# A nanobody against Neisseriales thioredoxin

The nanobody covered a largely nonpolar surface of thioredoxin from Neisseriales, made of several loops and the edges of nearby helices and a strand. This surface includes the tryptophan beside the redox-active cysteines. All structures and binding effects described here were computed, and none was measured experimentally.

Target sequence: MNPNTVKNRLRAALLAACLVFAAAPASADPALAQARFADLSGRPVGLDAFRGKVAVVNFWATWCAPCRKEMPMFDKVARELKGRGLAMVGVALDTPAEVGPFVKALRIGYPVWIGDAGTMKLMRALGNPAAGLPFTVVLDRDGKVVARLLGEVSEANLRAAVEPRL

Starting nanobody: QVQLQESGGGLVQAGGSLRLSCAASGSVYSILAAGWYRQAPGKEREFVATITSSGRTRYADSVKGRFTISRDNAKNTVYLQMNSLKPEDTAVYYCAVYVLLEGRPYISLGYWGQGTQVTVSS

Predicted complex (target, then binder):
Amino acid sequence: MNPNTVKNRLRAALLAACLVFAAAPASADPALAQARFADLSGRPVGLDAFRGKVAVVNFWATWCAPCRKEMPMFDKVARELKGRGLAMVGVALDTPAEVGPFVKALRIGYPVWIGDAGTMKLMRALGNPAAGLPFTVVLDRDGKVVARLLGEVSEANLRAAVEPRL
Amino acid sequence: QVQLQESGGGLVQAGGSLRLSCAASGSVYSILAAGWYRQAPGKEREFVATITSSGRTRYADSVKGRFTISRDNAKNTVYLQMNSLKPEDTAVYYCAVYVLLEGRPYISLGYWGQGTQVTVSS
């Protein structure tokens, strides 16, 4: 048995697996960097304000039961890790009239922005083809997407995604 | 594992009415939100109406007062009542839903129907 043949097959298999896991991070990065949203007052906002911070971007909606279930935990983690360079933002698939009273009632302290017509297209570009909710994307301090969490997120999984990058 | 079946389209004279239906089948536990969108030839798909699980509705300005979205939770079905139809309402109408699947309470997923043609003649 030729040991070089085994090494070449193992390297090829590892490269193929790595390429599958790394699918489309470049297309997601430009789309997210160019994305514009509105704050609750209708003013334009974007993710450039988070440069230099580890950013958690959470896509949600007021009618989405699993989204609502995780939000108090997101608020807790955002408060605890702000001093270590974590920034948290929610992007709602709703109108300001629906969102404003809702985040006030839940006492959510991190900023919540309003998505526009292209927000579902953005989620698909980020590797979420069904535009499923909730959807959480973690950016490192350079704005690179380092985690994509589809569905309700536990506190342990959120911390595992953000803390190593702080 | 969710299929959407739209029905109720067809040809109608201006001023007439149609009722569209969208039935969701498969492993659907509940519909959290639903909507109707339409696409005229040569145009992009546009928003028409939405309804949430709490019953909150929204409408495009072009259809307010003429169209009514509703839902029947027992049948997992969403409806669009279209009154006072105009030639400008001619389009393929698509149903879209966000659902929770049976056994998967942690995520809502979006599905689109295949579309139903509505043609309004003058």

Residues are numbered sequentially along each chain, without an antibody numbering scheme. At the start, the binder's Leu32 and Ala33 (CDR1), Thr52 (CDR2) and Tyr98 (CDR3) surrounded target Trp63. CDR2 also reached target Thr95 and Glu98, while CDR3 hydrogen-bonded to the target backbone at Ala130, Ala131, Leu133 and Glu152. Each trial changed the running best, initially this design, and was compared with it.

## Trial 1: Arg58Tyr + Tyr106Asn

Predicted binding was reduced by this pair. In CDR2, Tyr58 kept arginine's contact with target Thr95, reached Ala97 and Glu98, and hydrogen-bonded to the latter. In CDR3, Asn106 lost the backbone hydrogen bond to target Glu152 and only grazed Pro66 and Leu133. Binder Thr52 also left target Trp63, and these losses may have outweighed the gains.

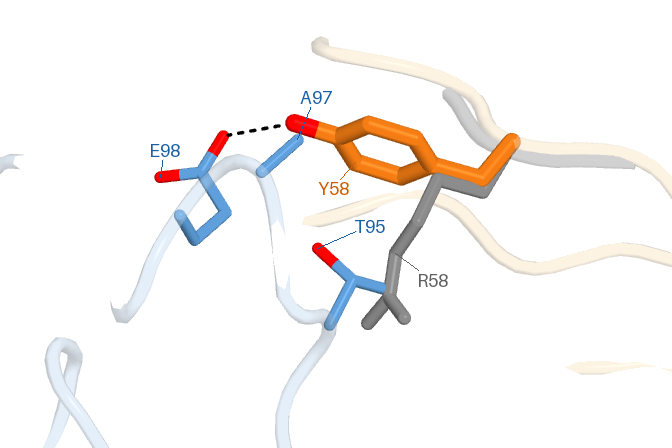
Arg58Tyr near target Thr95, Ala97 and Glu98, with the old binder overlaid on the new pose (old side chain gray, new orange, target residues blue). Dashes in these pictures mark polar contacts in a single prediction; the text goes by what most predictions agree on, which may be fewer bonds.

## Trial 2: Thr52Asp + Arg56Lys

Computed binding went down. Thr52 had rested against target Trp63, and Arg56 had formed a salt bridge with target Glu98. The variant could not be placed reliably. Aspartate may be too polar beside the indole ring, or lysine may replace arginine's forked charged group poorly.

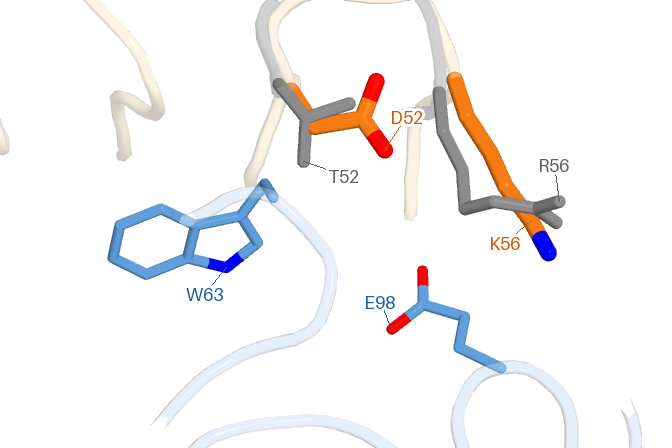
Thr52Asp + Arg56Lys with target Trp63 and Glu98.

## Trial 3: Leu100Phe + Leu109Asp

These CDR3 changes were predicted to be very harmful, leaving the binding geometry uncertain. Leu100 had packed against target Pro66, while Leu109 had only brushed target Ala130 and Gly132. Crowding by the ring or a charge in nonpolar surroundings could be responsible.

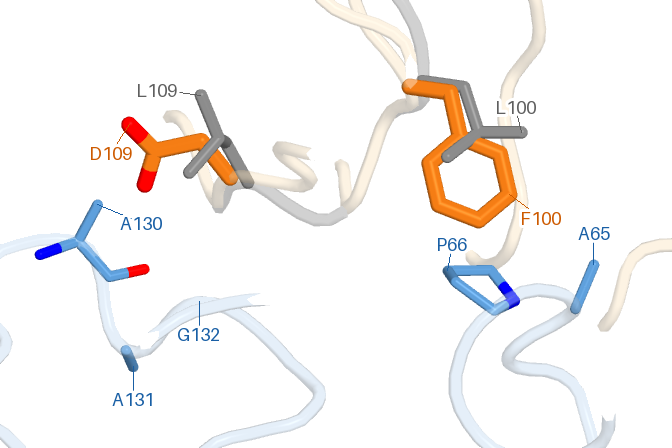
Leu100Phe + Leu109Asp overlaid on the earlier pose, with target Ala65, Pro66, Ala130, Ala131 and Gly132.

## Trial 4: Ile107Asp + Ser108His

Predicted binding fell steeply, and no dependable pose emerged. Ile107 had lain against target Leu150 and Gly151, a greasy patch unlikely to welcome a carboxylate. Ser108 had hydrogen-bonded to the target Leu133 backbone, where histidine may be too bulky.

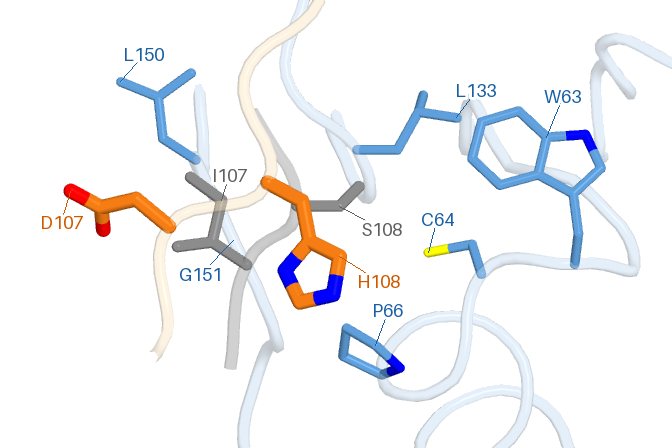
Ile107Asp + Ser108His among target Trp63, Cys64, Pro66, Leu133, Leu150 and Gly151.

## Trial 5: Thr52Pro + Leu109Val

The combination was computed to be strongly unfavorable. Thr52 had touched target Trp63, and Leu109 had sat at the fringe near target Ala130 and Gly132. Proline might distort CDR2, but without a trustworthy pose neither change could be singled out.

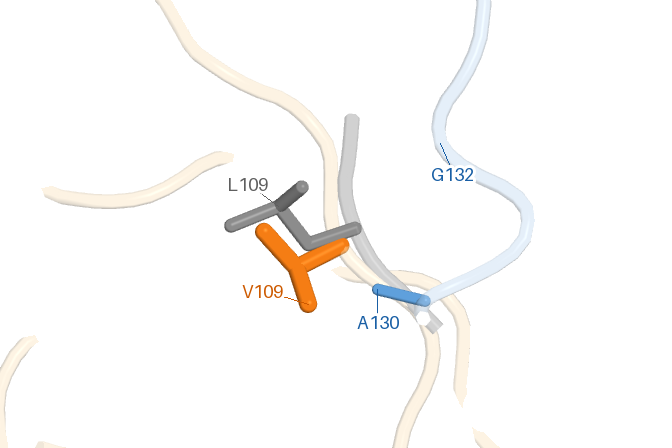
Leu109Val overlaid on the earlier pose, beside target Ala130 and Gly132.

## Trial 6: Tyr106Val + Ile107Val

With valine at both positions, computed binding dropped sharply and the placement became unreliable. Tyr106 had paired its backbone with target Glu152, next to Ile107 on target Leu150 and Gly151. The shorter side chains may have covered too little of this surface.

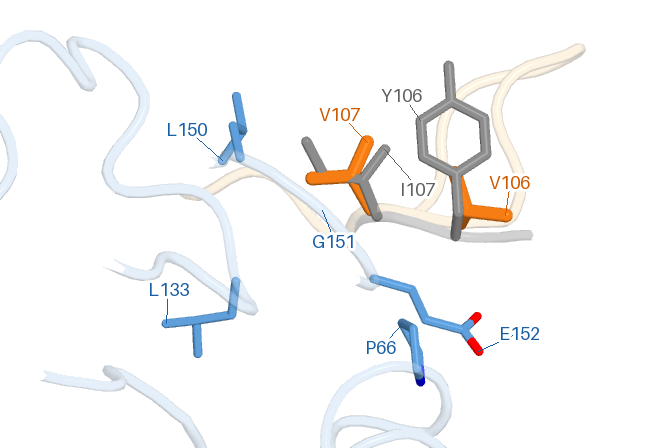
Tyr106Val + Ile107Val with target Pro66, Leu133, Leu150, Gly151 and Glu152.

## Trial 7: Arg58Tyr + Pro105His

Predicted binding was greatly reduced, with no convincing pose. Arg58 had contacted target Thr95, whereas Pro105 had scarcely met target Pro66. Proline's rigidity may have helped shape CDR3. However, Arg58Tyr was also present in trial 1 and could have contributed to both declines.

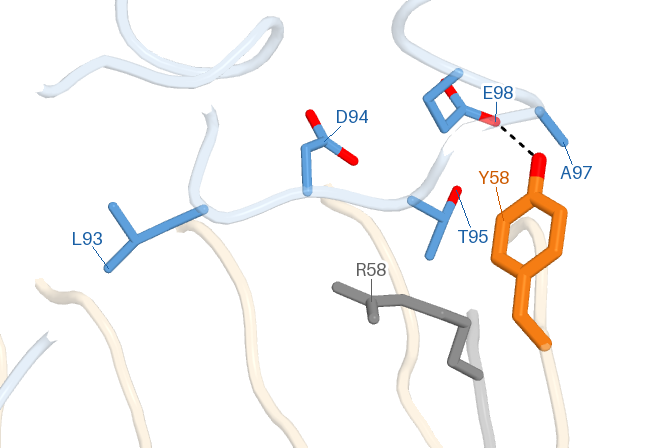
Arg58Tyr near target Leu93, Asp94, Thr95, Ala97 and Glu98.

## Trial 8: Ile107Ala

This single change was predicted to be very harmful, and the complex could no longer be modelled with confidence. A methyl group probably cannot replace isoleucine's packing against target Leu150 and Gly151. That need for nonpolar bulk also fits the aspartate and valine variants.

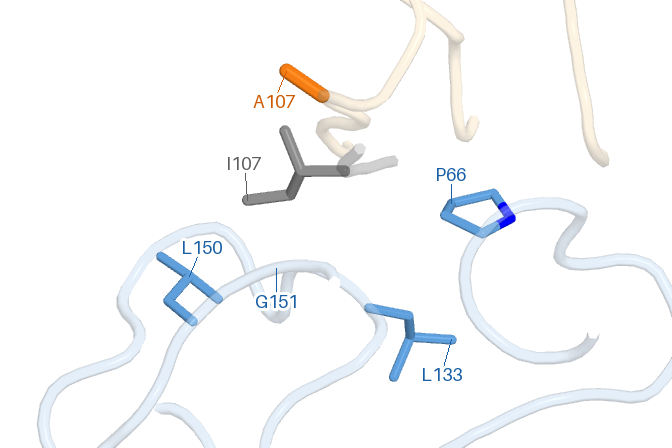
Ile107Ala overlaid on the earlier pose, with target Pro66, Leu133, Leu150 and Gly151.

## Trial 9: Leu32Pro + Leu109Phe

Computed binding declined, and the pose was uncertain. Leu32 had leaned on target Trp63, which proline may reach poorly while also constraining CDR1. Alternatively, phenylalanine may have crowded target Ala130 and Gly132, which Leu109 had only skimmed.

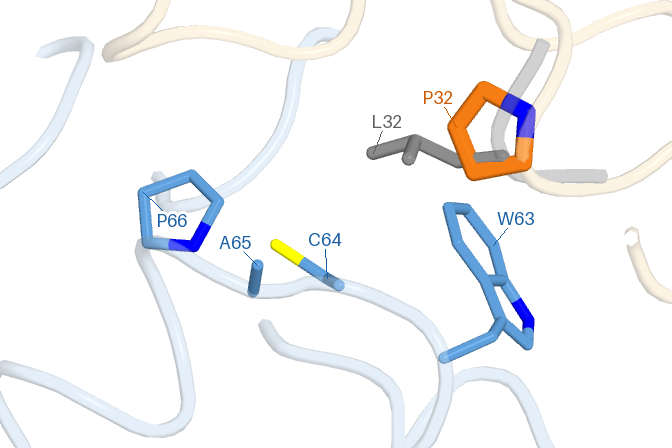
Leu32Pro beside target Trp63, Cys64, Ala65 and Pro66.

## Trial 10: Gly110Lys

Lysine here was computed to be highly unfavorable. Gly110, in CDR3, had formed a backbone hydrogen bond with target Ala130. The variant gave no reliable pose to explain the result, although a long, charged side chain may suit this nonpolar edge poorly.

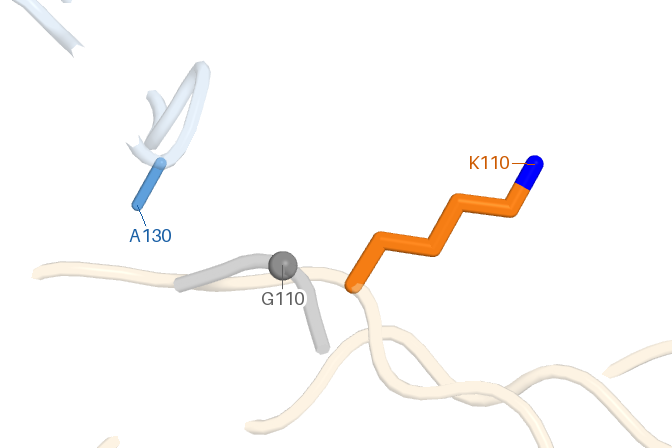
Gly110Lys next to target Ala130.

## Trial 11: Gly110Tyr

Predicted binding was again much reduced, with no credible placement. Charge could not explain this result. The large, rigid ring may have been hard to accommodate where glycine had met the target Ala130 backbone. With nothing from trials 1 to 11 kept, the starting design remained the running best.

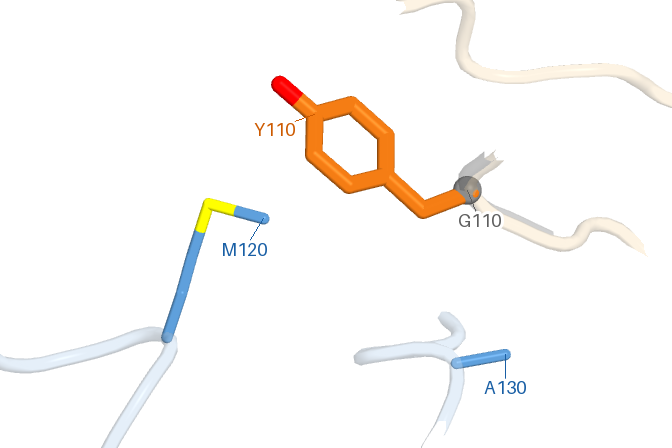
Gly110Tyr overlaid on the earlier pose, near target Met120 and Ala130.

## Trial 12: Ala33Lys

Predicted binding improved, and Ala33Lys entered the running best. Both alanine and lysine packed against target Trp63, so the contacts alone did not explain the gain. Lysine's longer hydrocarbon stem may cover more of the indole, and its positive charge could interact favorably with the ring.

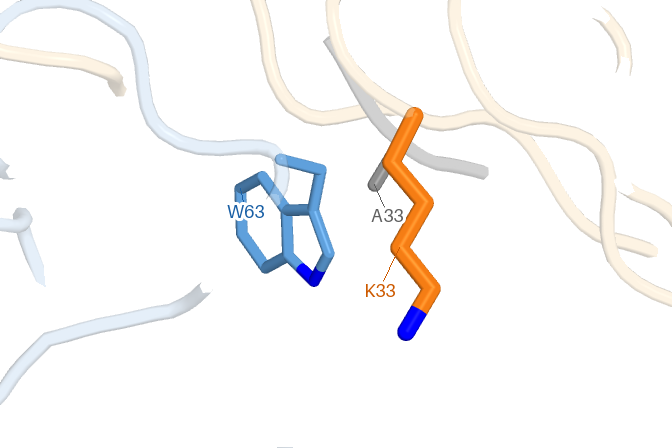
Ala33Lys beside target Trp63.

## Trial 13: Leu32Gly

Computed binding went down sharply, so the change was discarded. Leucine had packed on target Trp63, but glycine held no lasting target contact. Binder Thr52 also lost Trp63, and binder Ser108 lost its side-chain hydrogen bond to target Leu133. A side chain at position 32 seems to steady the arrangement around the tryptophan.

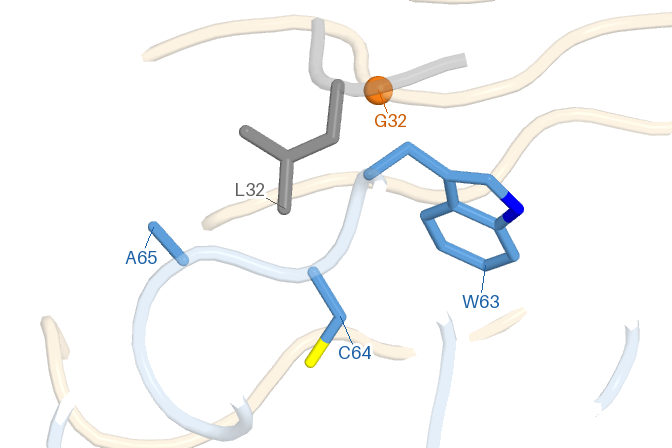
Leu32Gly with target Trp63, Cys64 and Ala65.

## Trial 14: Ser108Ala

The change was predicted to be very helpful and joined Ala33Lys in the running best. Alanine kept the backbone-to-backbone hydrogen bond with target Leu133 while giving up the one from serine's hydroxyl. That hydroxyl may not have repaid the cost of leaving water, whereas a methyl group suits a tight, nonpolar site.

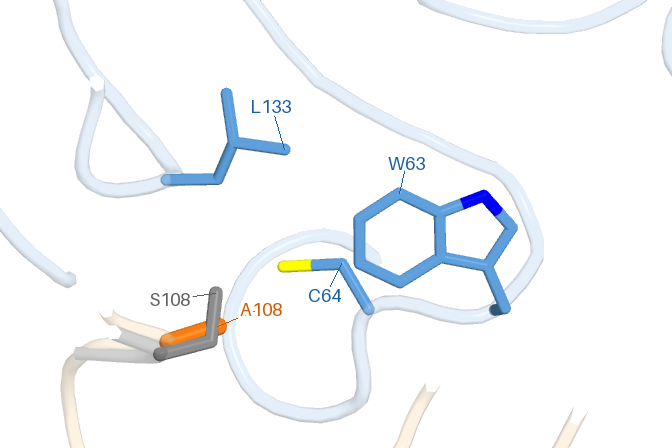
Ser108Ala among target Trp63, Cys64 and Leu133.

## Trial 15: Leu32Glu + Gly110Leu

Together these changes were computed to be favorable, and both were kept. Glu32 preserved the packing on target Trp63 and added a hydrogen bond to the target Ala65 backbone. Leu110 gave up the backbone bond to target Ala130 and only lightly touched Met120, Ala130 and Ala131. Elsewhere, binder Arg56 gained a hydrogen bond to target Thr62, and binder Tyr98 lost contact with target Met120.

Glutamate's new bond is a plausible source of the gain, but neither change was tested alone. Position 110 evidently did not require glycine in this background.

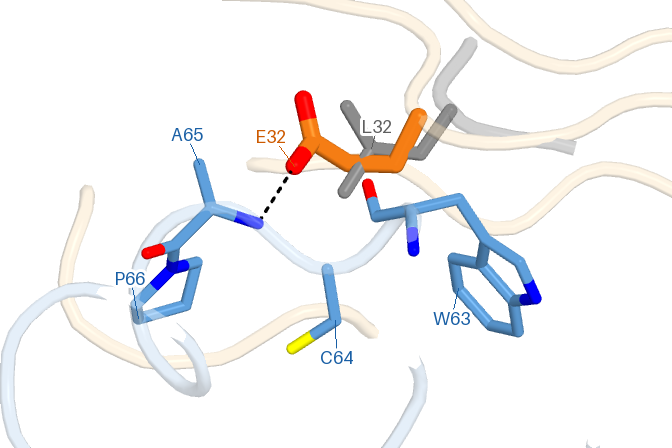
Leu32Glu with target Trp63, Cys64, Ala65 and Pro66.

## The resulting design

The best design overall carried Leu32Glu + Ala33Lys + Ser108Ala + Gly110Leu. Its predicted binding was greatly improved over the start, and its interface was modelled with confidence.

Final nanobody: QVQLQESGGGLVQAGGSLRLSCAASGSVYSIEKAGWYRQAPGKEREFVATITSSGRTRYADSVKGRFTISRDNAKNTVYLQMNSLKPEDTAVYYCAVYVLLEGRPYIALLYWGQGTQVTVSS

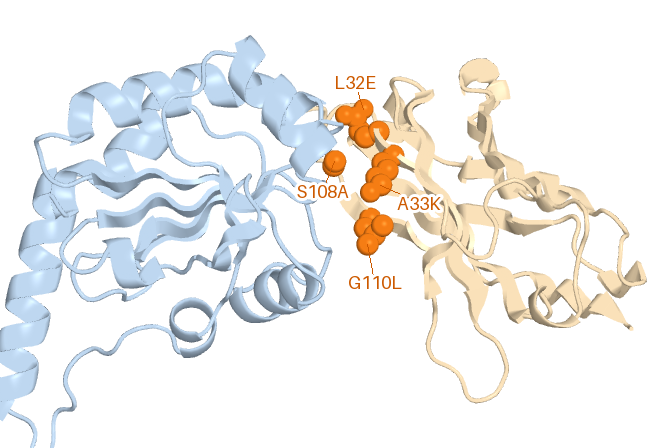
The whole final complex, with the target pale blue, the binder pale orange and side chains that differ from the start as orange spheres.

## What this target wants from a binder

The predictions favor enclosing target Trp63 with binder positions 32, 33, 52 and 98. Position 32 appears to need a side chain that reaches the ring, with glutamate also able to bond to the target Ala65 backbone. At 33, lysine is preferred to alanine.

Along CDR3, they favor a small nonpolar residue at 108, backbone-paired with target Leu133, and isoleucine's bulk at 107 against target Leu150 and Gly151. The best design also retained Leu100 on target Pro66, Tyr106 paired with target Glu152, Arg56 salt-bridged to target Glu98 and Arg58 on target Thr95. These positions and Thr52 were changed only in pairs, and Tyr98 never, so their individual needs are less certain.

The clearest choices to avoid are glycine at 32, alanine at 107, and lysine or tyrosine at 110, where leucine was accepted alongside Glu32. On this surface, the predictions favor close nonpolar packing and backbone pairing, with side-chain hydrogen bonds judged site by site.